Side-chain swaps in a minibinder against an SRPBCC family protein

The binder covers a largely hydrophobic surface on an SRPBCC family protein from the pseudomallei group, formed by a stretch of helix, the loop leading into it and neighbouring proline-rich loops. Every structure and outcome here comes from computation, and none has been measured.

Target sequence: MSSSSRVHRKRLSWRTAASDHARSGGLPLAGAPPAPPPSKRDLRMKQQRIEIAEEFDAPVHQVFRFFSEHENLKSIFSPAKIRRISDGEPARNGVGSAREMRVPGAPPFVETVTAYQENELIEYRITRGSPLRDHLGVMRFVPIDEHRTYFHYVITFEGKVPFVAPVVRHVLEGSIRRGLGKVATRRLWG

Starting binder: DDEELRERAIRLLRRFLRDIRDHNDDHDDDDVRDSAGRLFRLLKDDGSEEDIEAIAQALALIV

A model of the two together, with the target as the first chain:
């Protein structure tokens, strides 16, 4: 009753693009040995997954425009300072566009948009300076009607060292959920 | 400076542990708490300098 600012999560069946990026270990070929025995691979945690679903009271083009602008993402990745460092082609915020992320006390890293479908999809990866392995972020947008948008945001990654990835997932998810709540409550889309 | 980075990582981890303890509505809190405890021991008990730096860099993502 008193804490209903969080949108109720709907359990919708999703068709995720390329959901199985990890290949099953292939059979070794004769004369071509498989990868060496696991060493740091066993110490790396399972892939972490943040999955957030929200319903926003705004038309899809407003929600999409807000999240497509790189520097608006400071609203959900506080206290990171974010600066656009390259444009995409053909859309300025589309594929190839990139942002530098600066968090106090850490080296900067770069996130680059790798897929972009206007009003439907933004996909990005850390392409430089990554403190994580295999990071992928995917935002999907679906109009519920002319005035409301379903927003689905998945982030996956692994740690480079043991035990770090679950801590990162927990804190990052909490921060993003709080930021999304503020964006929706304050209606920052315009 | 590796020592300053280590100390920052310890402070961040303590803040994260307090935040985890205060928020009980996550079903995998035990796994996260265990991971944080193991990280804390690595940082305090002489994890390699490479491991300490990698941990600190990853934790800095989520300041």
């Amino acid at each position: 009753m008193s804490s209903s600012s969080r949108v109720h999560r709907k359990r919708l069946s999703w068709r995720t693009a390329a959901s199985d990026h990890a290949r099953s270990g292939g059979l070794p070929l004769a004369g071509a040995p498989p990868a060496p025995p696991p060493s740091k691979r066993d110490l790396r945690m399972k892939q972490q997954r943040i999955e957030i679903a929200e319903e926003f009271d705004a038309p899809v083009h407003q929600v999409f425009r807000f999240f497509s602008e790189h520097e608006n993402l400071k609203s959900i990745f506080s206290p990171a300072k974010i600066r656009r460092i390259s444009d995409g082609e053909p859309a300025r915020n589309g594929v190839g566009s990139a942002r530098e992320m600066r968090v106090p006390g850490a080296p900067p890293f770069v996130e680059t948009v790798t897929a972009y479908q206007e009003n439907e999809l933004i996909e990005y990866r850390i392409t430089r300076g990554s403190p994580l392995r295999d990071h992928l972020g995917v935002m999907r947008f679906v109009p519920i009607d002319e005035h409301r948008t379903y927003f689905h945001y998945v982030i996956t990654f692994e740690g480079k060292v043991p035990f770090v990835a679950p801590v990162v997932r927990h804190v990052l998810e909490g921060s993003i959920r709080r930021g999304l709540g503020k964006v929706a409550t304050r209606r920052l889309w315009g | 400076d590796d020592e300053e980075l280590r100390e920052r990582a310890i402070r961040l981890l303590r803040r994260f542990l307090r935040d985890i303890r205060d928020h009980n509505d996550d079903h995998d809190d035990d796994d996260v708490r265990d991971s944080a405890g193991r990280l804390f021991r690595l940082l305090k008990d002489d994890g390699s300098e490479e491991d300490i730096e990698a941990i600190a860099q990853a934790l800095a993502l989520i300041v």

The binder has three helices and 63 residues, so any higher residue number belongs to the target. All swaps are in the binder. Each mutant is made from and compared with the reference, the best design so far, which at first is the starting binder.

The first mutant makes two swaps in helix 2, A36M and R38S. Ala36 grazes the target's Val167, and Arg38 lies against Phe163. The pair is predicted to weaken binding, and the mutant cannot be placed reliably on the target. Serine may be too short to cover the aromatic ring, or methionine too long for its space.

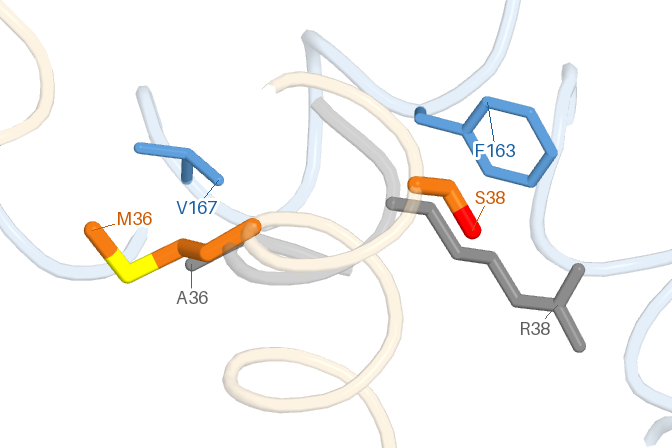
R38S and A36M beside the target's Phe163 and Val167, with old side chains gray, new ones orange and target residues blue. Each close-up shows one of several predicted models, with close polar atoms joined by dashes; only those that persist from model to model count as bonds in the text.

R8L changes a helix 1 arginine that brushes the target's Pro104 and Gly105, while A36N changes the alanine near Val167. The modelled interaction gets weaker, with no dependable bound structure. Leucine cannot hydrogen bond to the loop's backbone as arginine can, and asparagine brings a polar group near a hydrophobic one. Either could matter.

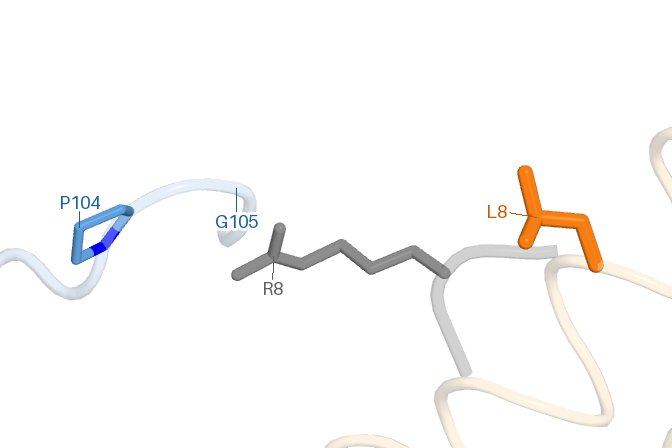
R8L by the target's Pro104 and Gly105, with the mutant overlaid on the reference pose.

In the mutant with I20K and A58V, the outgoing Ile20 lightly touches the target's His170, and Ala58, in helix 3, rests on Val164. Predicted binding is about unchanged, so the reference stays. Lys20 keeps the light touch, and Val58 adds Pro131. The binder's Leu61 gains Val103 and Ala106, but Leu61 and Ile62 lose Leu132 and Leu172 respectively, so gains and losses may cancel.

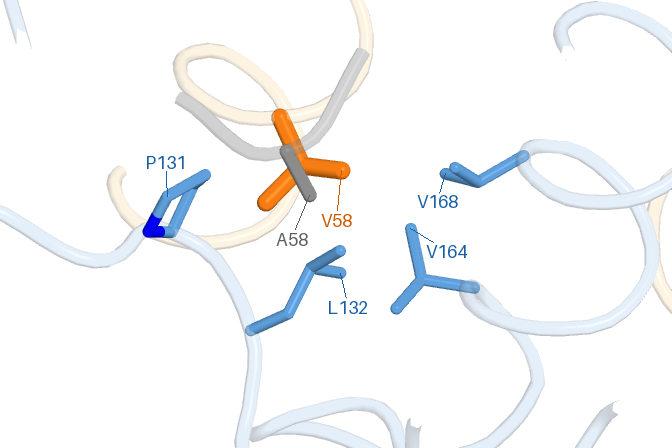
A58V among the target's Pro131, Leu132, Val164 and Val168.

D29S alters a loop aspartate at the edge of the target's His170, and I62Y replaces an isoleucine set against Val171 and Leu172. Together they are predicted to weaken binding, and the binder's position becomes uncertain. Tyrosine may fit poorly among these aliphatic side chains, though the lost charge could also contribute.

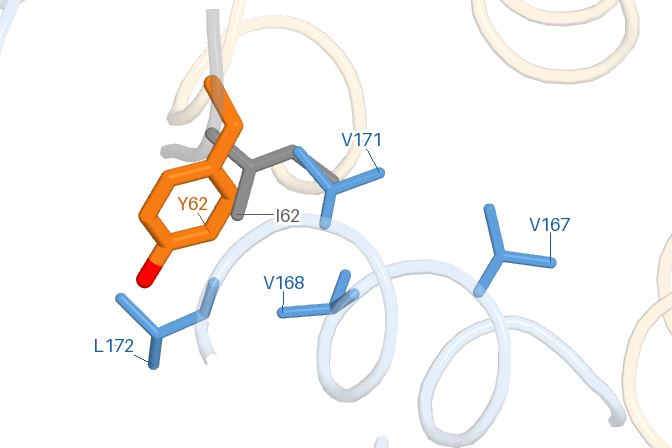
I62Y with the target's Val167, Val168, Val171 and Leu172.

Next come F16L and V63R. Phe16 reaches from helix 1 to the target's Val167 and Val171, while the terminal Val63 skims Pro79, Val103 and Pro104. The computed interaction weakens, and no trustworthy arrangement emerges. Leucine probably covers the valines less fully than the ring, and arginine adds charge near nonpolar residues.

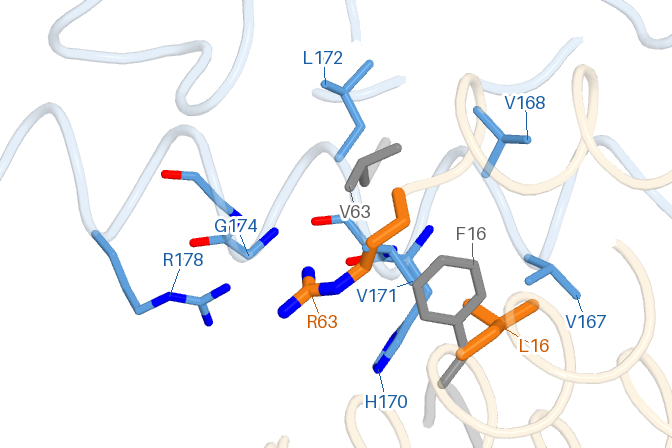
V63R and F16L overlaid on the reference pose, near target residues including Val167, Val171 and Arg178.

A56K changes a residue with no consistent target contact, and L61M changes one nestled against the target's Phe109, Pro131 and Leu132. Binding is predicted to weaken, with the complex poorly defined. Flexible methionine may fill this hollow less well than branched leucine, although an indirect effect of the lysine is possible.

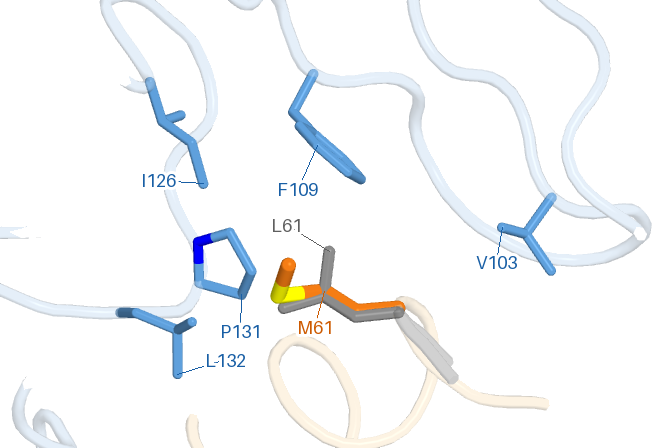
L61M amid the target's Val103, Phe109, Pro131 and Leu132.

Another mutant combines S35W, where serine sits against the target's Phe163 and Pro166, with I62L, at the contact with Val171 and Leu172. The modelled interaction gets weaker, and the docking is doubtful. Tryptophan is much larger than serine and could hold the surfaces apart, but the altered branching at position 62 may share the cost.

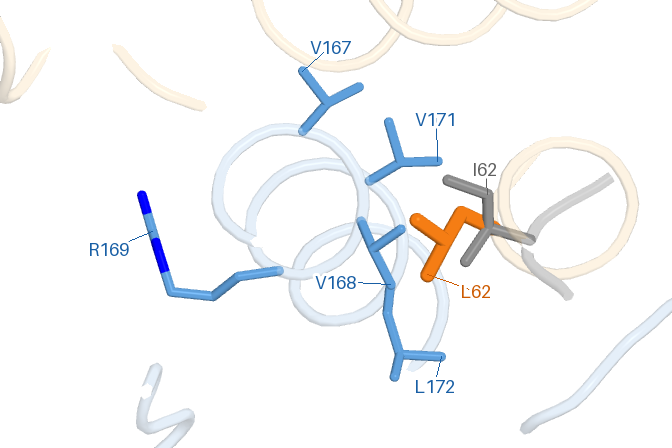
I62L overlaid on the reference pose, near the target's Val167, Val168, Val171 and Leu172.

D28A removes a loop charge that has no lasting target partner, and R38F replaces the arginine lying on the target's Phe163. These swaps are predicted to weaken binding and leave the placement unsettled. Two aromatic rings might be expected to pair well, and the contacts do not explain the result.

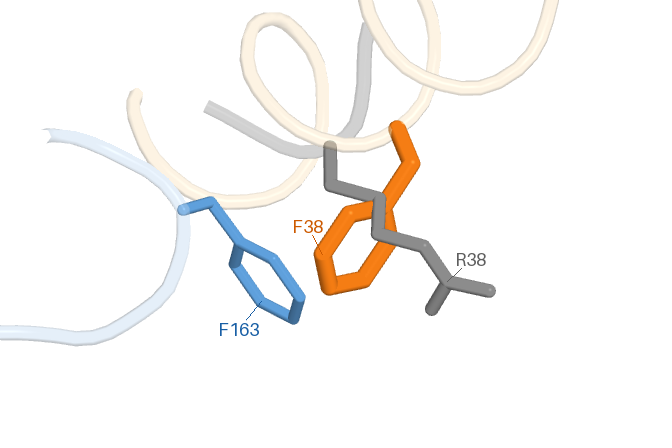
R38F next to the target's Phe163, with the mutant overlaid on the reference pose.

A36Y enlarges the alanine near the target's Val167, and L39M replaces a leucine that meets Phe163, Val164 and Val167. Predicted binding weakens, without a credible model of the complex. Tyrosine may crowd the face of helix 2, or methionine may lose the leucine's close fit.

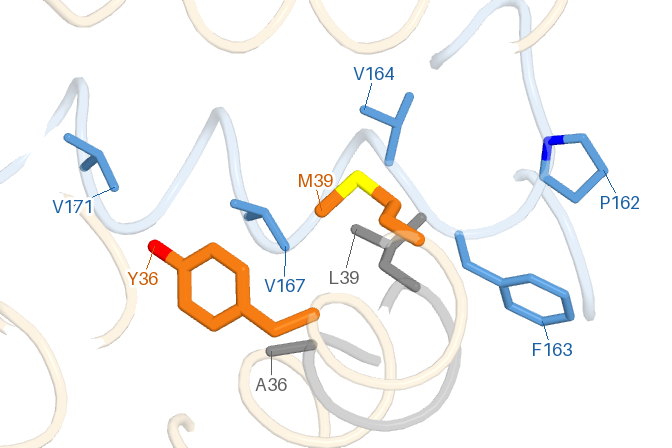
L39M and A36Y facing the target's Phe163, Val164 and Val167.

With A36S and A58L, the swaps fall on two alanines, beside the target's Val167 and Val164 respectively. The modelled interaction is weaker and its geometry uncertain. Leucine may overfill a space that accepts valine. However, every replacement of Ala36 accompanies a loss, so even serine may be unwelcome there.

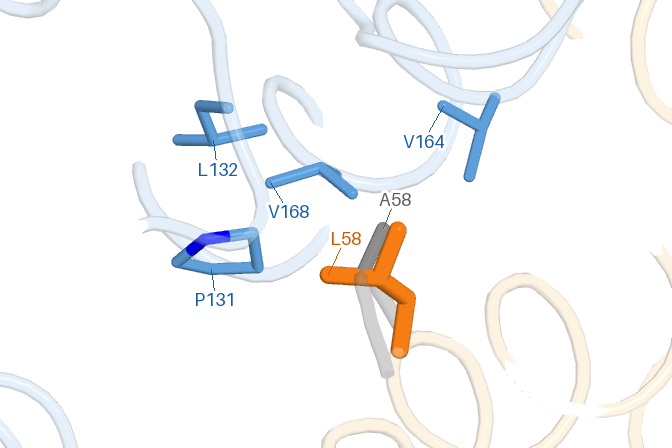
A58L near the target's Pro131, Leu132, Val164 and Val168.

D31E and V32A are neighbours in helix 2. Asp31 has no regular target contact, while Val32 leans on the target's Pro166 and His170. The pair is predicted to strengthen binding, and this mutant becomes the reference. Glu31 hydrogen bonds to the target's Gln48 and reaches Pro166, and Ala32 retains only His170. The binder's Asp29 now hydrogen bonds to His170, and Leu59 gains Val167, although Ile62 loses Leu172. The longer acid probably supplies reach while the smaller neighbour lets the loop settle closer, but their shares cannot be separated.

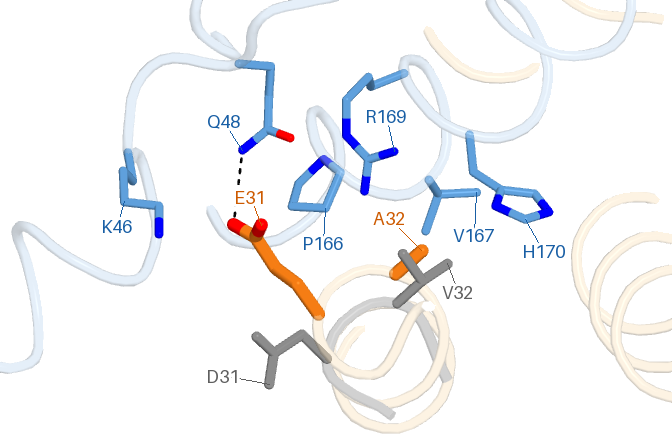
V32A and D31E with the target's Lys46, Gln48, Pro166, Arg169 and His170.

D29E lengthens an aspartate that, in this reference, forms a salt bridge with the target's Arg169 and a hydrogen bond with His170. It comes with A60Y, at an alanine just touching Val103, Gly105 and Ala106. The modelled interaction gets much weaker, and no reliable complex is found. The extra methylene may misplace the carboxylate, or tyrosine may collide with the target's loop.

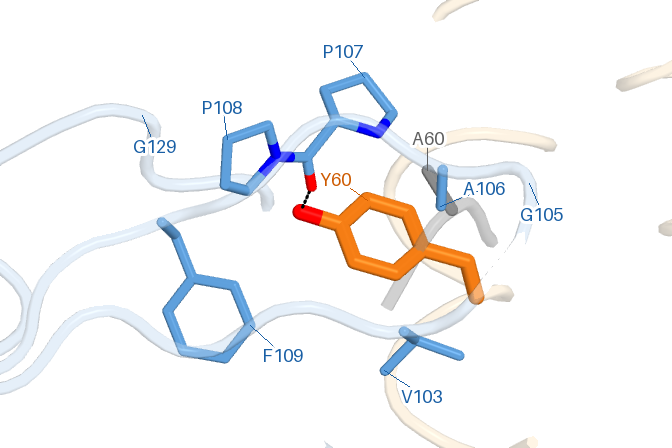
A60Y against the target's loop around Val103, Gly105, Ala106 and Pro107.

L61E and I62L change the end of helix 3, where Leu61 contacts the target's Phe109 and Pro131, and Ile62 contacts Val168 and Val171. Binding is predicted to weaken. Glu61 keeps Pro131 but loses Phe109, while Leu62 keeps both valines and adds Val167. The binder's Leu59 loses Val164 and Val167, and new contacts from Asp19 to His170 and Ala58 to Pro131 do not compensate. A carboxylate in a hydrophobic hollow is the likelier cause, though Leu62 is not cleared.

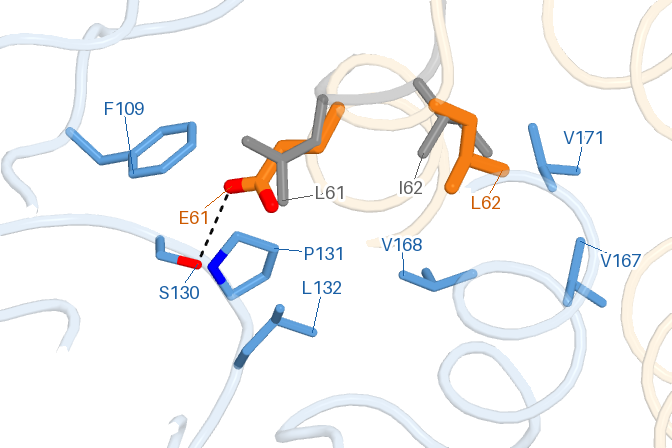
L61E and I62L with the target's Phe109, Pro131, Val167, Val168 and Val171.

D29N neutralizes the aspartate paired with the target's Arg169 and His170, and A32F enlarges the alanine against His170. The computed interaction gets weaker. Asn29 loses both the salt bridge and the hydrogen bond. Phe32 adds Val167 and Ile62 regains Leu172, but the binder's Phe16 loses His170, and Glu31 loses its bond to the target's Gln48. The added hydrophobic contact seems a poor trade for this polar network.

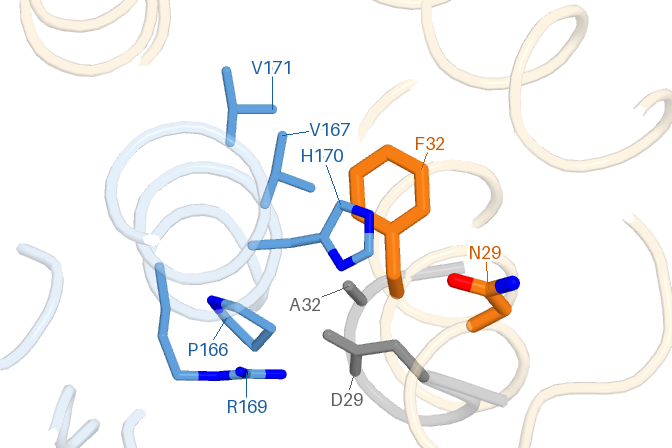
A32F and D29N by the target's Pro166, Val167, Arg169 and His170.

S35A removes the hydroxyl from the serine against the target's Phe163 and Pro166, and A58V enlarges the alanine on Val164. The modelled interaction gets stronger, and both swaps enter the reference. Ala35 keeps both partners and Val58 adds Pro131, even as the binder's Leu42 loses Phe163 and Leu59 loses Val164 and Val167. A methyl plausibly suits the nonpolar site at position 35 and also favors the helix. A58V brought no net gain alongside I20K, but the background differs, so neither swap earns sole credit.

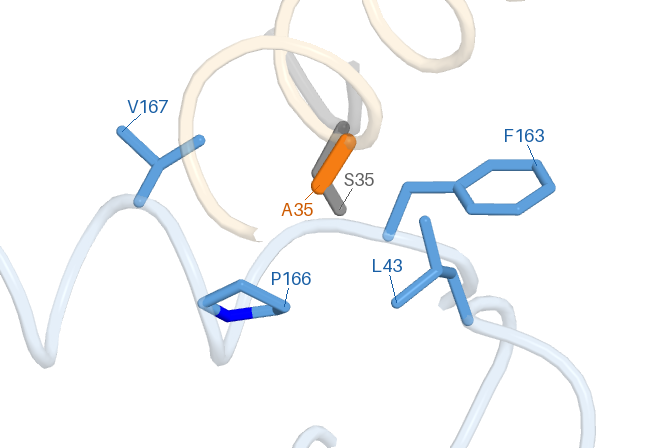
S35A near the target's Leu43, Phe163, Pro166 and Val167.

E31D shortens a glutamate that now forms salt bridges with the target's Lys46 and Arg169, besides contacting Gln48 and Pro166. A35M lengthens the alanine against Phe163 and Pro166. This mutant is predicted to weaken binding sharply, and it has no convincing bound position. Aspartate probably falls short of the polar partners, and methionine, like tryptophan before it, may be too large.

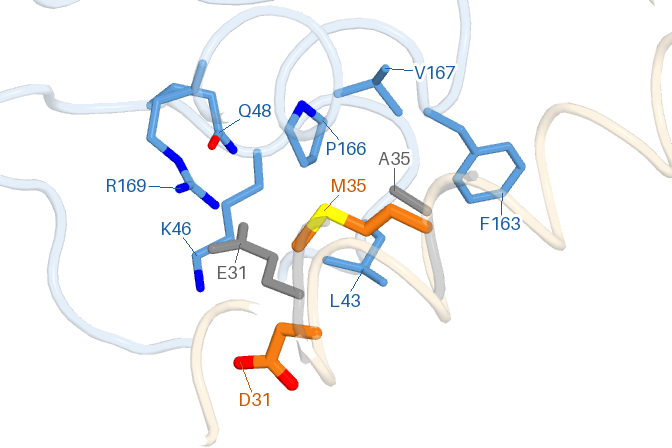
E31D and A35M overlaid on the reference pose, with the target's Lys46, Gln48, Phe163, Pro166 and Arg169.

L39F and L61Q replace two leucines, the first against the target's Phe163 and Val164, the second against Val103, Ala106, Phe109 and Pro131. The modelled interaction becomes far weaker, leaving the binding mode unresolved. A rigid ring may not fit at position 39, and glutamine puts a polar amide into nonpolar surroundings.

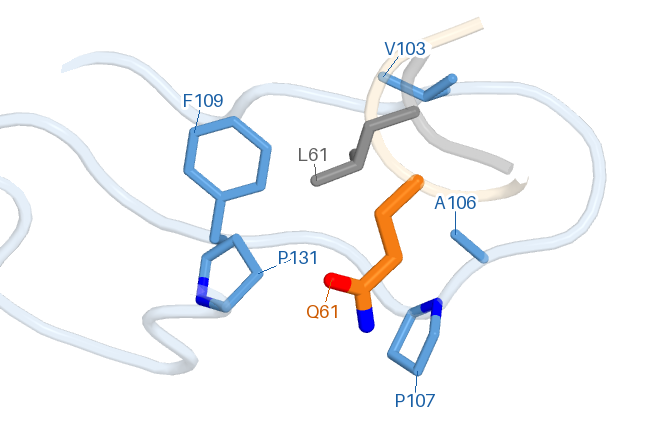
L61Q among the target's Val103, Ala106, Pro107, Phe109 and Pro131.

A54I and Q57D both lie in helix 3, where Ala54 only grazes the target's Val161 and Gln57 rests on Pro107. They are predicted to strengthen binding and are carried forward. Ile54 makes fuller contact with Val161, which plausibly buries more hydrophobic surface. Asp57 keeps Pro107, and the contacts do not reveal what it contributes.

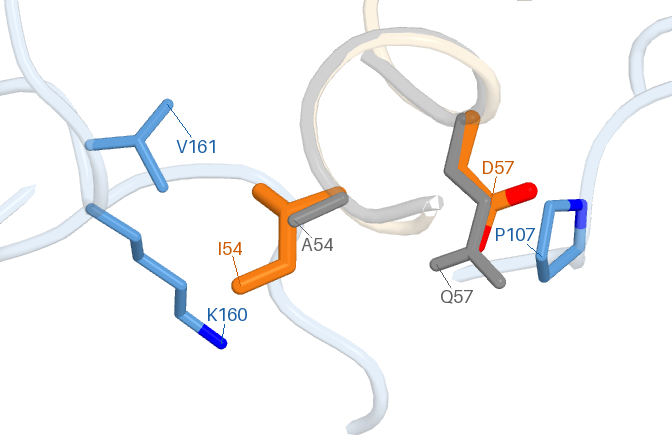
Q57D and A54I beside the target's Pro107, Lys160 and Val161.

That mutant is the best overall, carrying D31E, V32A, S35A, A54I, Q57D and A58V. Its predicted binding is much stronger than the starting binder's, and its interface is modelled with confidence.

Final binder: DDEELRERAIRLLRRFLRDIRDHNDDHDDDEARDAAGRLFRLLKDDGSEEDIEIIADVLALIV

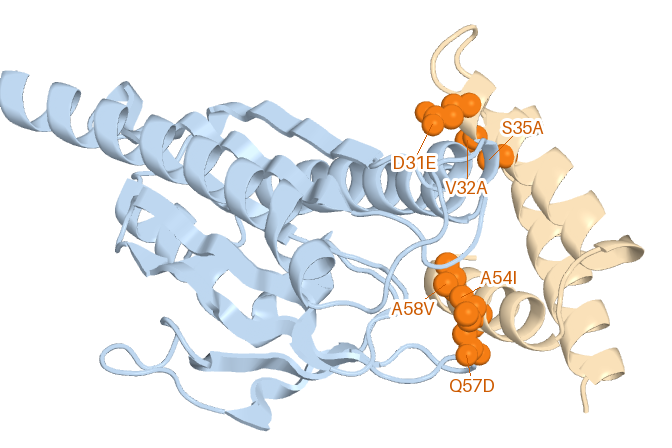
The whole final complex, with the target pale blue, the binder pale orange and side chains that differ from the start as orange spheres.

Because swaps come in pairs, preferences at single positions remain inferences. The predictions favor a closely fitted hydrophobic face: the binder's Phe16 and Ile62 on the target's helix around Val167 and Val171, Leu39 and the long side chain of Arg38 on Phe163, and Leu61 in the hollow by Phe109 and Pro131. They favor modest aliphatic growth in helix 3, with Ile54 against Val161 and Val58 between Pro131 and Val164, and small alanines at binder positions 32, 35, 36 and 60.

At the polar edge, the predictions favor acids of particular lengths: the binder's Asp29 for the target's Arg169 and His170, and Glu31 for the target's Gln48. The binder's Arg8, which hydrogen bonds to the backbone of Gly105 in the final model, also looks worth keeping. The swaps to avoid, on this computed evidence, are those that put bulk at the small positions, make position 61 polar, remove the charge at 29, shorten the acid at 31 or reshape the fitted hydrophobic side chains, even conservatively.